# Side-chain swaps in a minibinder against an actinomycete winged helix protein

The target was a winged helix DNA-binding domain-containing protein from Actinomycetes: MVEVRGWTSPDAWILASITTSRRGSTLSRVIGTADAFNHGIPSRDQLASSFGALIDAGLVDVTDGRFRLTRNGKRIRKTWRGGAFEWGQVLPRLEPIPRSSREYPLTSEEWQRAYDEYYPPERRSR

The starting design was a 63-residue minibinder: QEFLLFRQYFASLERFVRFVAEDEDAPEDEDFREIFRDYRKEGKKTGLSKETKRFMNRILYNR

Structure prediction before any mutation:
Amino acid sequence: MVEVRGWTSPDAWILASITTSRRGSTLSRVIGTADAFNHGIPSRDQLASSFGALIDAGLVDVTDGRFRLTRNGKRIRKTWRGGAFEWGQVLPRLEPIPRSSREYPLTSEEWQRAYDEYYPPERRSR
Amino acid sequence: QEFLLFRQYFASLERFVRFVAEDEDAPEDEDFREIFRDYRKEGKKTGLSKETKRFMNRILYNR
Repeated sequence: MVEVRGWTSPDAWILASITTSRRGSTLSRVIGTADAFNHGIPSRDQLASSFGALIDAGLVDVTDGRFRLTRNGKRIRKTWRGGAFEWGQVLPRLEPIPRSSREYPLTSEEWQRAYDEYYPPERRSR
Repeated sequence: QEFLLFRQYFASLERFVRFVAEDEDAPEDEDFREIFRDYRKEGKKTGLSKETKRFMNRILYNR
């Protein structure tokens, strides 16, 4: 029986959605990349859960409003075979690392602002 | 079944393309280039607009 402790496919999805660039990703860019990778908008709850665990694991830092991969985060997130949509390959790389249950303090207002920046209300009526 | 998958795929692509079009740094982001390359491969199965296809090609080939 394979034991996958703590980390889930959505966690891999969120980690994969943070740019490897040194500039890091604003929240709206994380949402947009996640949408492109998995054809759906990540919820506030999912982002809060995944970001909290990833930061506690030393894989993600947040500075100046941007989510950035640490050296360890880049090593785990890095490329995967089969194209952009095969981000699920990140999940086995997370398994050796303990996962916390800490949540990142992301309010509904912050999530909504980032979502509106990614997908403005005026485009939703097209 | 396949039609429903394409509708979700198309909706996400349209949102993403419009967002990226306003981001001056997006053409240099290798993750975005890979995303567009893979979406283009699947584009034969969807009703992507001419403007969406044109923009994706500019991202892929202008940088």

The site combined a helical stretch around target S28 to F37 with neighbouring loops, including target G82 to E86, and the region around target Y118. The binder faced it with two helices and their connecting loop. All complexes were modelled, so structures and outcomes alike are predictions, not measurements.

Each mutant was compared with the current lead, initially the starting design. Residues belong to the binder unless assigned to the target.

## 1. F16L and E22S

In helix 1, F16 lay against target G32 and A36, and E22 formed a salt bridge with target R123. Predicted binding favoured the current lead. The mutant could not be placed reliably; a smaller hydrophobe or the missing charge might explain this.

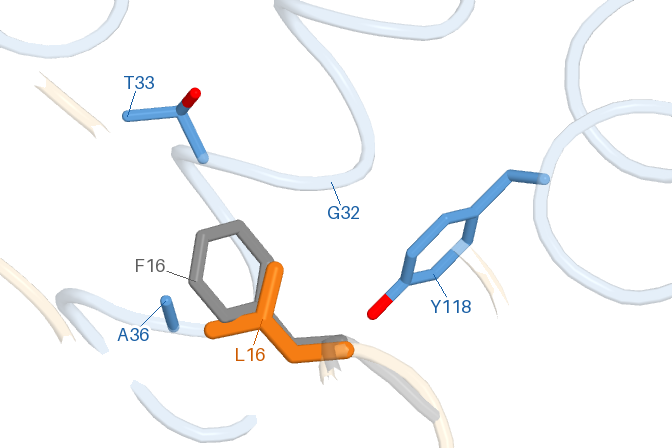
F16L near target G32, A36 and Y118, with the old side chain gray, the new one orange and target residues blue. Each close-up shows one of several predicted models, with close polar atoms joined by dashes; the text goes by what most predictions agree on, which may be fewer bonds.

## 2. D23Y and D38N

Loop residue D23 paired with target R29, while D38 in helix 2 hydrogen-bonded to the backbone of target A84. With both swaps, the binder was predicted to underperform the current lead. Its position was uncertain, and either lost carboxylate could have mattered.

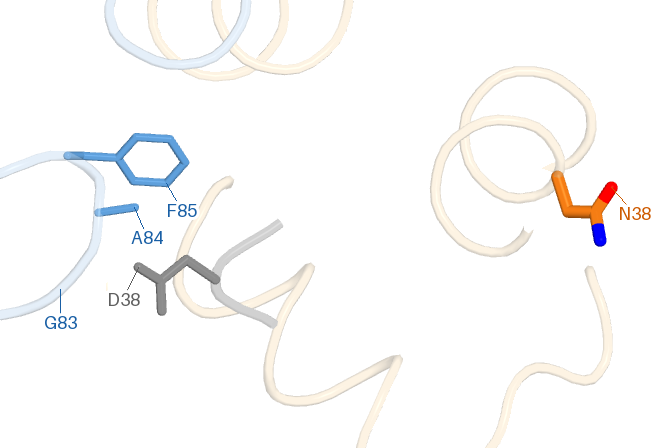
D38N, overlaid on the earlier pose, near target G83, A84 and F85.

## 3. E22M and D38T

E22 bridged to target R123, and D38 rested on the target's G83 to F85 loop. Per the model, these swaps probably left affinity about unchanged. M22 only grazed the arginine, while T38 kept the backbone hydrogen bond, suggesting that neither charge was essential. The lead was retained.

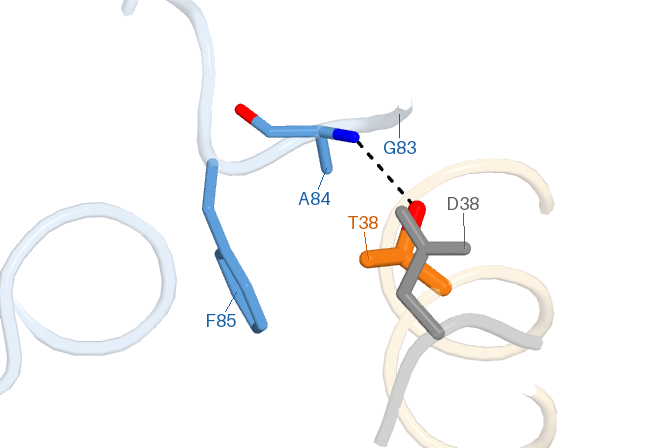
D38T near target G83, A84 and F85.

## 4. S12N and R15I

From helix 1, S12 hydrogen-bonded to target D35, and R15 paired with that aspartate while lying against target Y118 and Y119. On this prediction, the swaps would make binding far weaker. No dependable arrangement emerged, plausibly because both partners of the aspartate had changed.

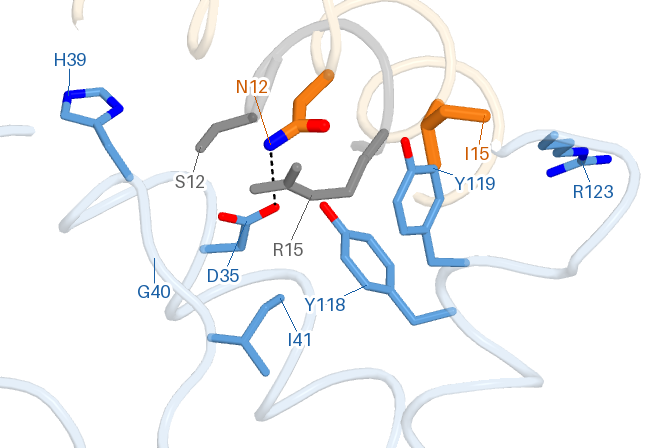
R15I and S12N near target D35, H39, Y118 and Y119.

## 5. R18E and F32Y

R18 in helix 1 lay beside target R123 and near target R126, while F32 in helix 2 touched target R29. Predicted binding was far worse than the current lead's. Removing a like-charge encounter might have seemed helpful, and the unresolved complex offered no explanation.

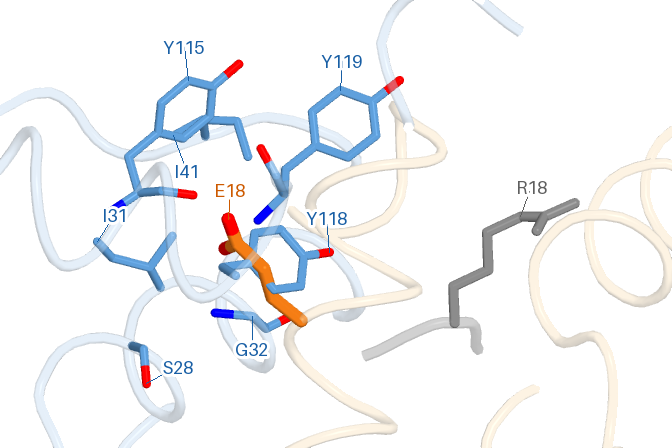
R18E, overlaid on the earlier pose, with target S28, Y118 and Y119.

## 6. F19V and E34D

F19 in helix 1 contacted target S28, R29 and Y118, and E34 in helix 2 touched target A84. The predicted advantage lay heavily with the current lead. The mutant's placement was doubtful, perhaps because valine could not span the surface the ring had covered.

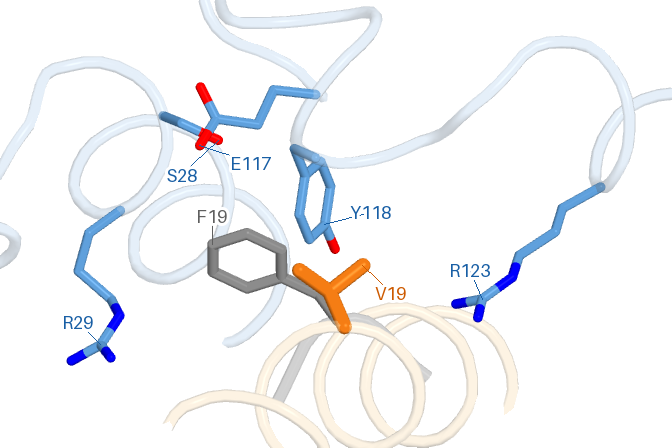
F19V near target S28, R29 and Y118.

## 7. D23E and I35T

D23 paired with target R29, and I35 in helix 2 sat against target A36 and F37. So altered, the binder was expected to underperform the current lead. Its contacts were uncertain, but threonine may have suited this nonpolar patch poorly.

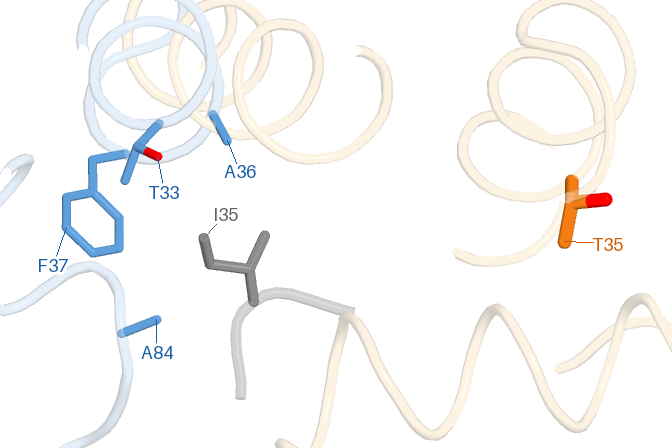
I35T, overlaid on the earlier pose, near target A36 and F37.

## 8. R15Y and E34N

R15 formed a salt bridge with target D35, and E34 touched target A84. Per the model, the swaps probably lowered affinity sharply. No trustworthy complex resulted. As in mutant 4, the positive charge at position 15 was gone, making it the likelier cause.

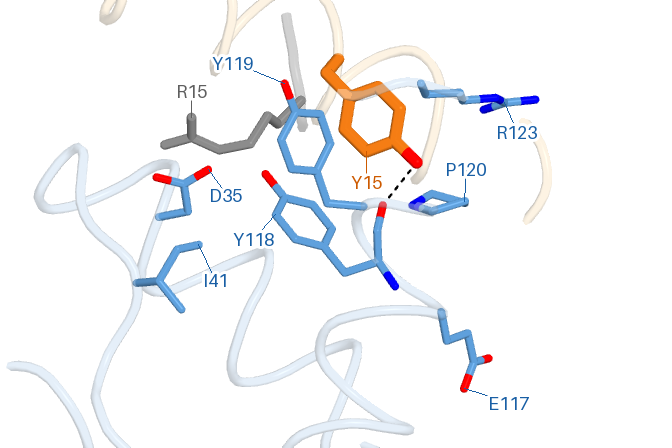
R15Y near target D35, Y118 and Y119.

## 9. E34L and Y39F

E34 touched target A84, while Y39 in helix 2 hydrogen-bonded to target H39 and the backbone of target A36. On this prediction, binding would be little different. L34 reached target W80, G83 and A84, whereas F39 kept only its contact with target F85. The hydroxyl was either dispensable or compensated for, and the lead stayed.

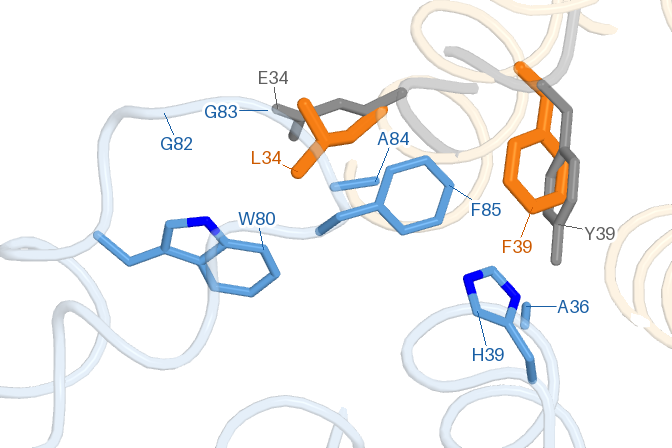
Y39F and E34L near target A36, H39, W80, A84 and F85.

## 10. F19R and E34K

F19 covered target S28, R29 and Y118, and E34 met target A84. Modelled binding was worse than the current lead's. R19 paired with target E117, and K34 hydrogen-bonded to the backbone of target G82. These gains apparently did not repay the lost contact with target S28 and R29.

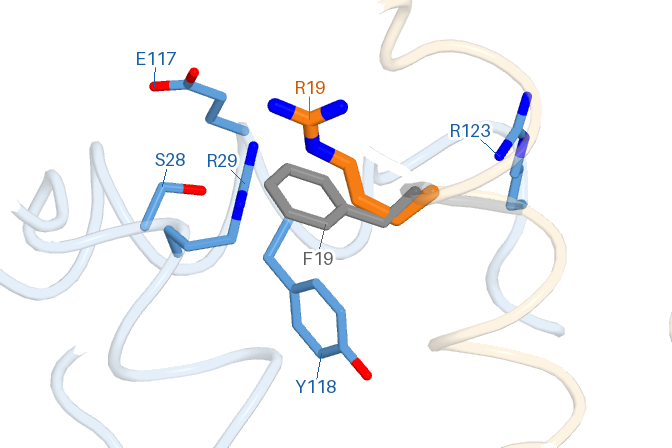
F19R near target S28, R29, E117 and Y118.

## 11. F19V and A26D

F19 lay across target S28, R29 and Y118, whereas loop residue A26 just brushed target R29. The prediction strongly favoured the current lead. Valine again accompanied an unresolved complex, now with a different companion swap, pointing to the missing ring.

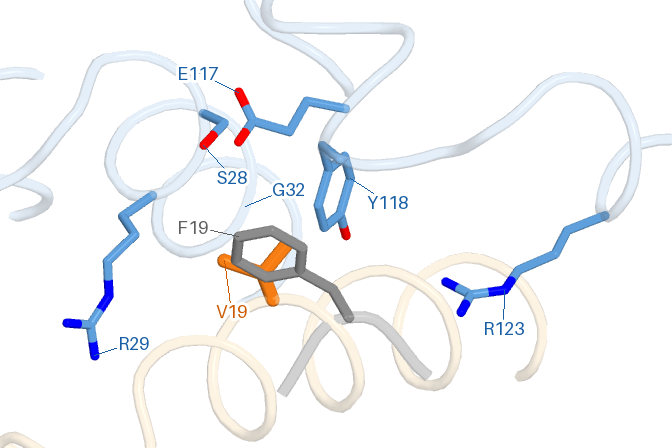
F19V, overlaid on the earlier pose, near target S28, R29 and Y118.

## 12. F32Y and Y39M

F32 touched target R29, and Y39 contacted target A36, H39 and F85. With both swaps, the binder was predicted to outperform the current lead, and it took over that role. Y32 only skimmed target R29 and T33, and M39 retained target F85. Elsewhere, L13 reached target A36 and F16 reached target T33, so helix 1 may have seated more closely. Neither swap earned sole credit, but F32Y's tolerance here cast suspicion on R18E in mutant 5.

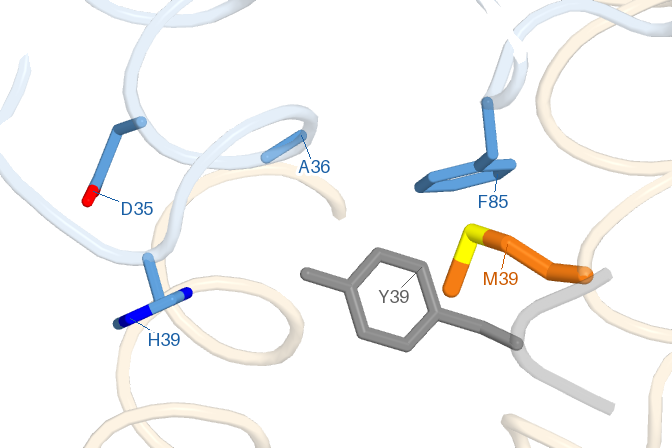
Y39M near target A36, H39 and F85.

## 13. F19Y and D31E

F19 rested on target S28, R29 and Y118. In the current lead, D31 in helix 2 hydrogen-bonded to target T19 and T20 and paired with target R77. Per the model, the swaps probably raised affinity, and both were carried forward. Y19 kept the ring's contacts and added hydrogen bonds to target S28 and the backbone of target R29, while E31 preserved the aspartate's partners. The new hydroxyl was a plausible cause, though never tested alone.

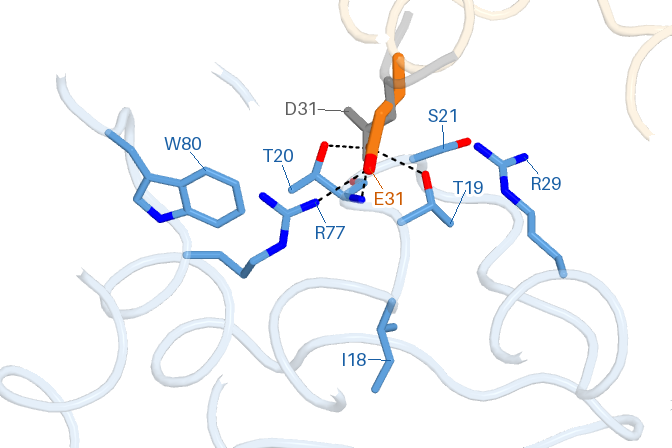
D31E near target T19, T20 and R77.

## 14. R15K and R18N

R15 paired with target D35, and R18 lay against target R123. On this prediction, binding would be about the same. K15 kept the salt bridge and the contacts with target Y118 and Y119, while N18 hardly reached the arginine. Either long cation therefore seemed adequate at position 15. The lead was unchanged.

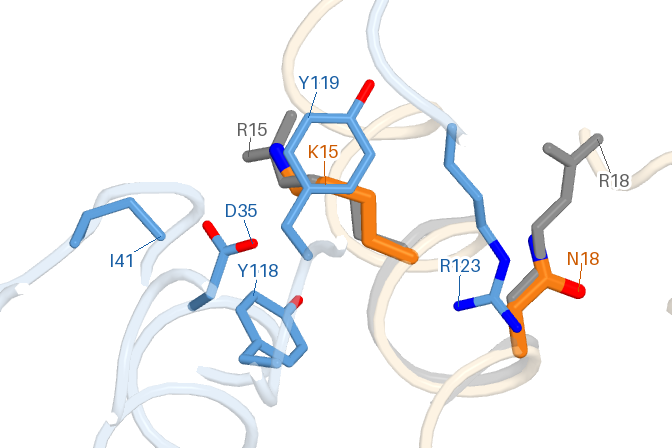
R15K and R18N near target D35, Y118, Y119 and R123.

## 15. E31F and M39A

E31 engaged target T19, T20 and R77, and M39 touched target F85. Predicted binding fell far below the current lead's. F31 lay against target I18, T19 and T33 but formed neither hydrogen bonds nor a salt bridge. A39 still met target F85, although L13 lost target A36 and F85. Either the lost polar network or looser packing could have been responsible.

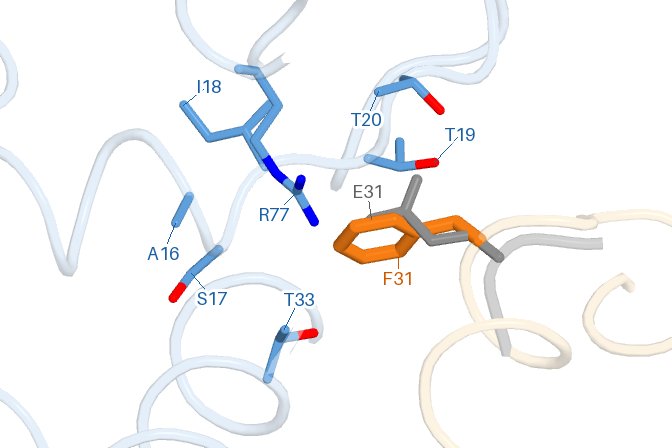
E31F near target I18, T19, T33 and R77.

## 16. F16Y and E31K

F16 covered target G32, T33 and A36, and E31 engaged target T19, T20 and R77. The computed comparison favoured the current lead by a wide margin. The binder shifted, with Y16 retaining the old contacts but K31 turning to target W80 and G82. Charge reversal beside target R77 was the likelier cause.

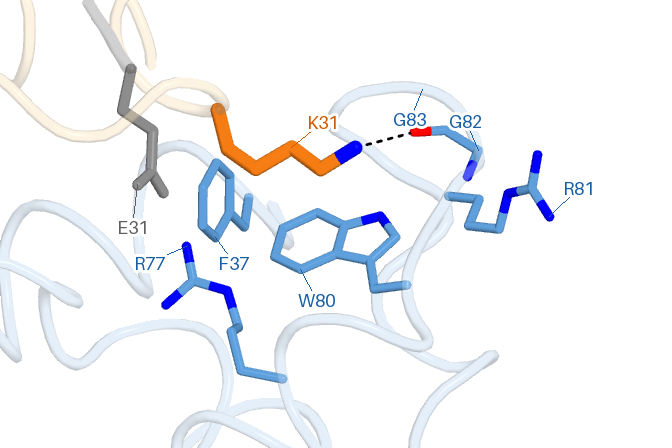
E31K near target R77, W80 and G82, with the old binder overlaid on the new pose.

## 17. R15F and R18W

R15 bridged to target D35, and R18 flanked target R123. Carrying both aromatics, the binder was predicted to underperform the current lead severely. Its placement was unreliable, consistent with the other mutants lacking a cation at position 15, though tryptophan's bulk may have contributed.

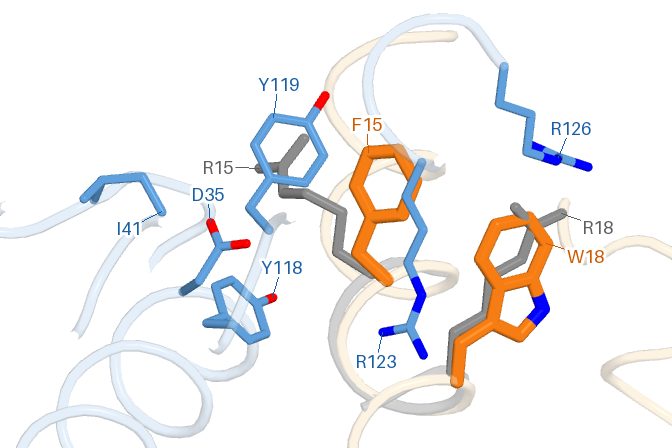
R15F and R18W near target D35, Y118, Y119 and R123.

## 18. Y9M and D25N

Y9 in helix 1 touched target H39, and loop residue D25 paired with target R23. Per the model, the swaps probably increased affinity, and this mutant became the current lead. M9 kept the histidine contact, while N25 had no stable partner. S12 hydrogen-bonded to the side chain of target D35 instead of its backbone, and D38 gained packing against target A84. These small changes did not clearly explain the result.

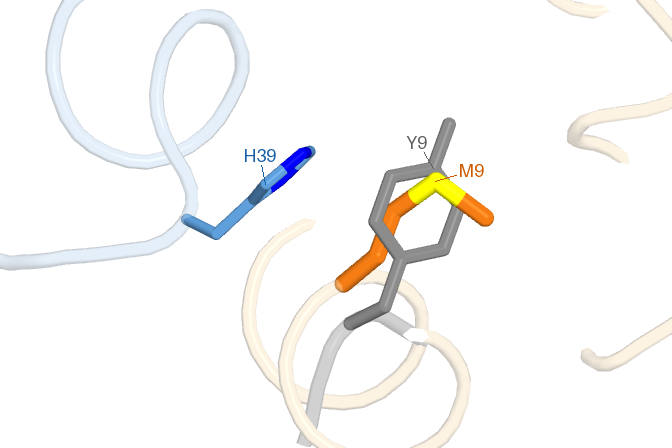
Y9M beside target H39.

## What the predictions favour

Mutant 18 was the best design, combining Y9M, F19Y, D25N, D31E, F32Y and Y39M. Its interface was modelled with confidence, and its predicted binding far exceeded the starting design's.

Its sequence was: QEFLLFRQMFASLERFVRYVAEDENAPEDEEYREIFRDMRKEGKKTGLSKETKRFMNRILYNR

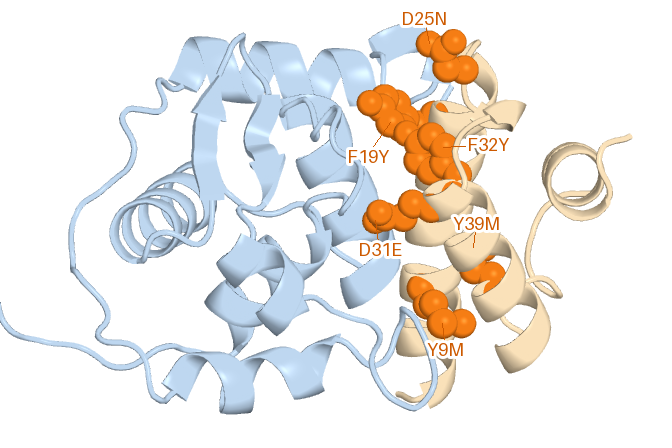
The final complex, with the target pale blue, the binder pale orange and side chains differing from the start as orange spheres.

Because swaps came in pairs, the preferences remained inferences. On helix 1, the predictions favoured arginine or lysine at position 15, facing target D35 alongside S12. They also favoured an aromatic ring at 19, preferably tyrosine, over target S28, R29 and Y118, with phenylalanine retained at 16 against target G32 to A36.

On helix 2, they favoured a carboxylate at 31 for target T19, T20 and R77, and a hydrophobe at 35 against target F37. Aspartate or threonine at 38 could hydrogen-bond to the backbone of target A84, and methionine at 39 suited target F85. The salt bridges from positions 22 and 25 appeared expendable.

The models argued against an uncharged residue at 15, valine or arginine at 19, and lysine or phenylalanine at 31, and more tentatively against glutamate at 18 and threonine at 35.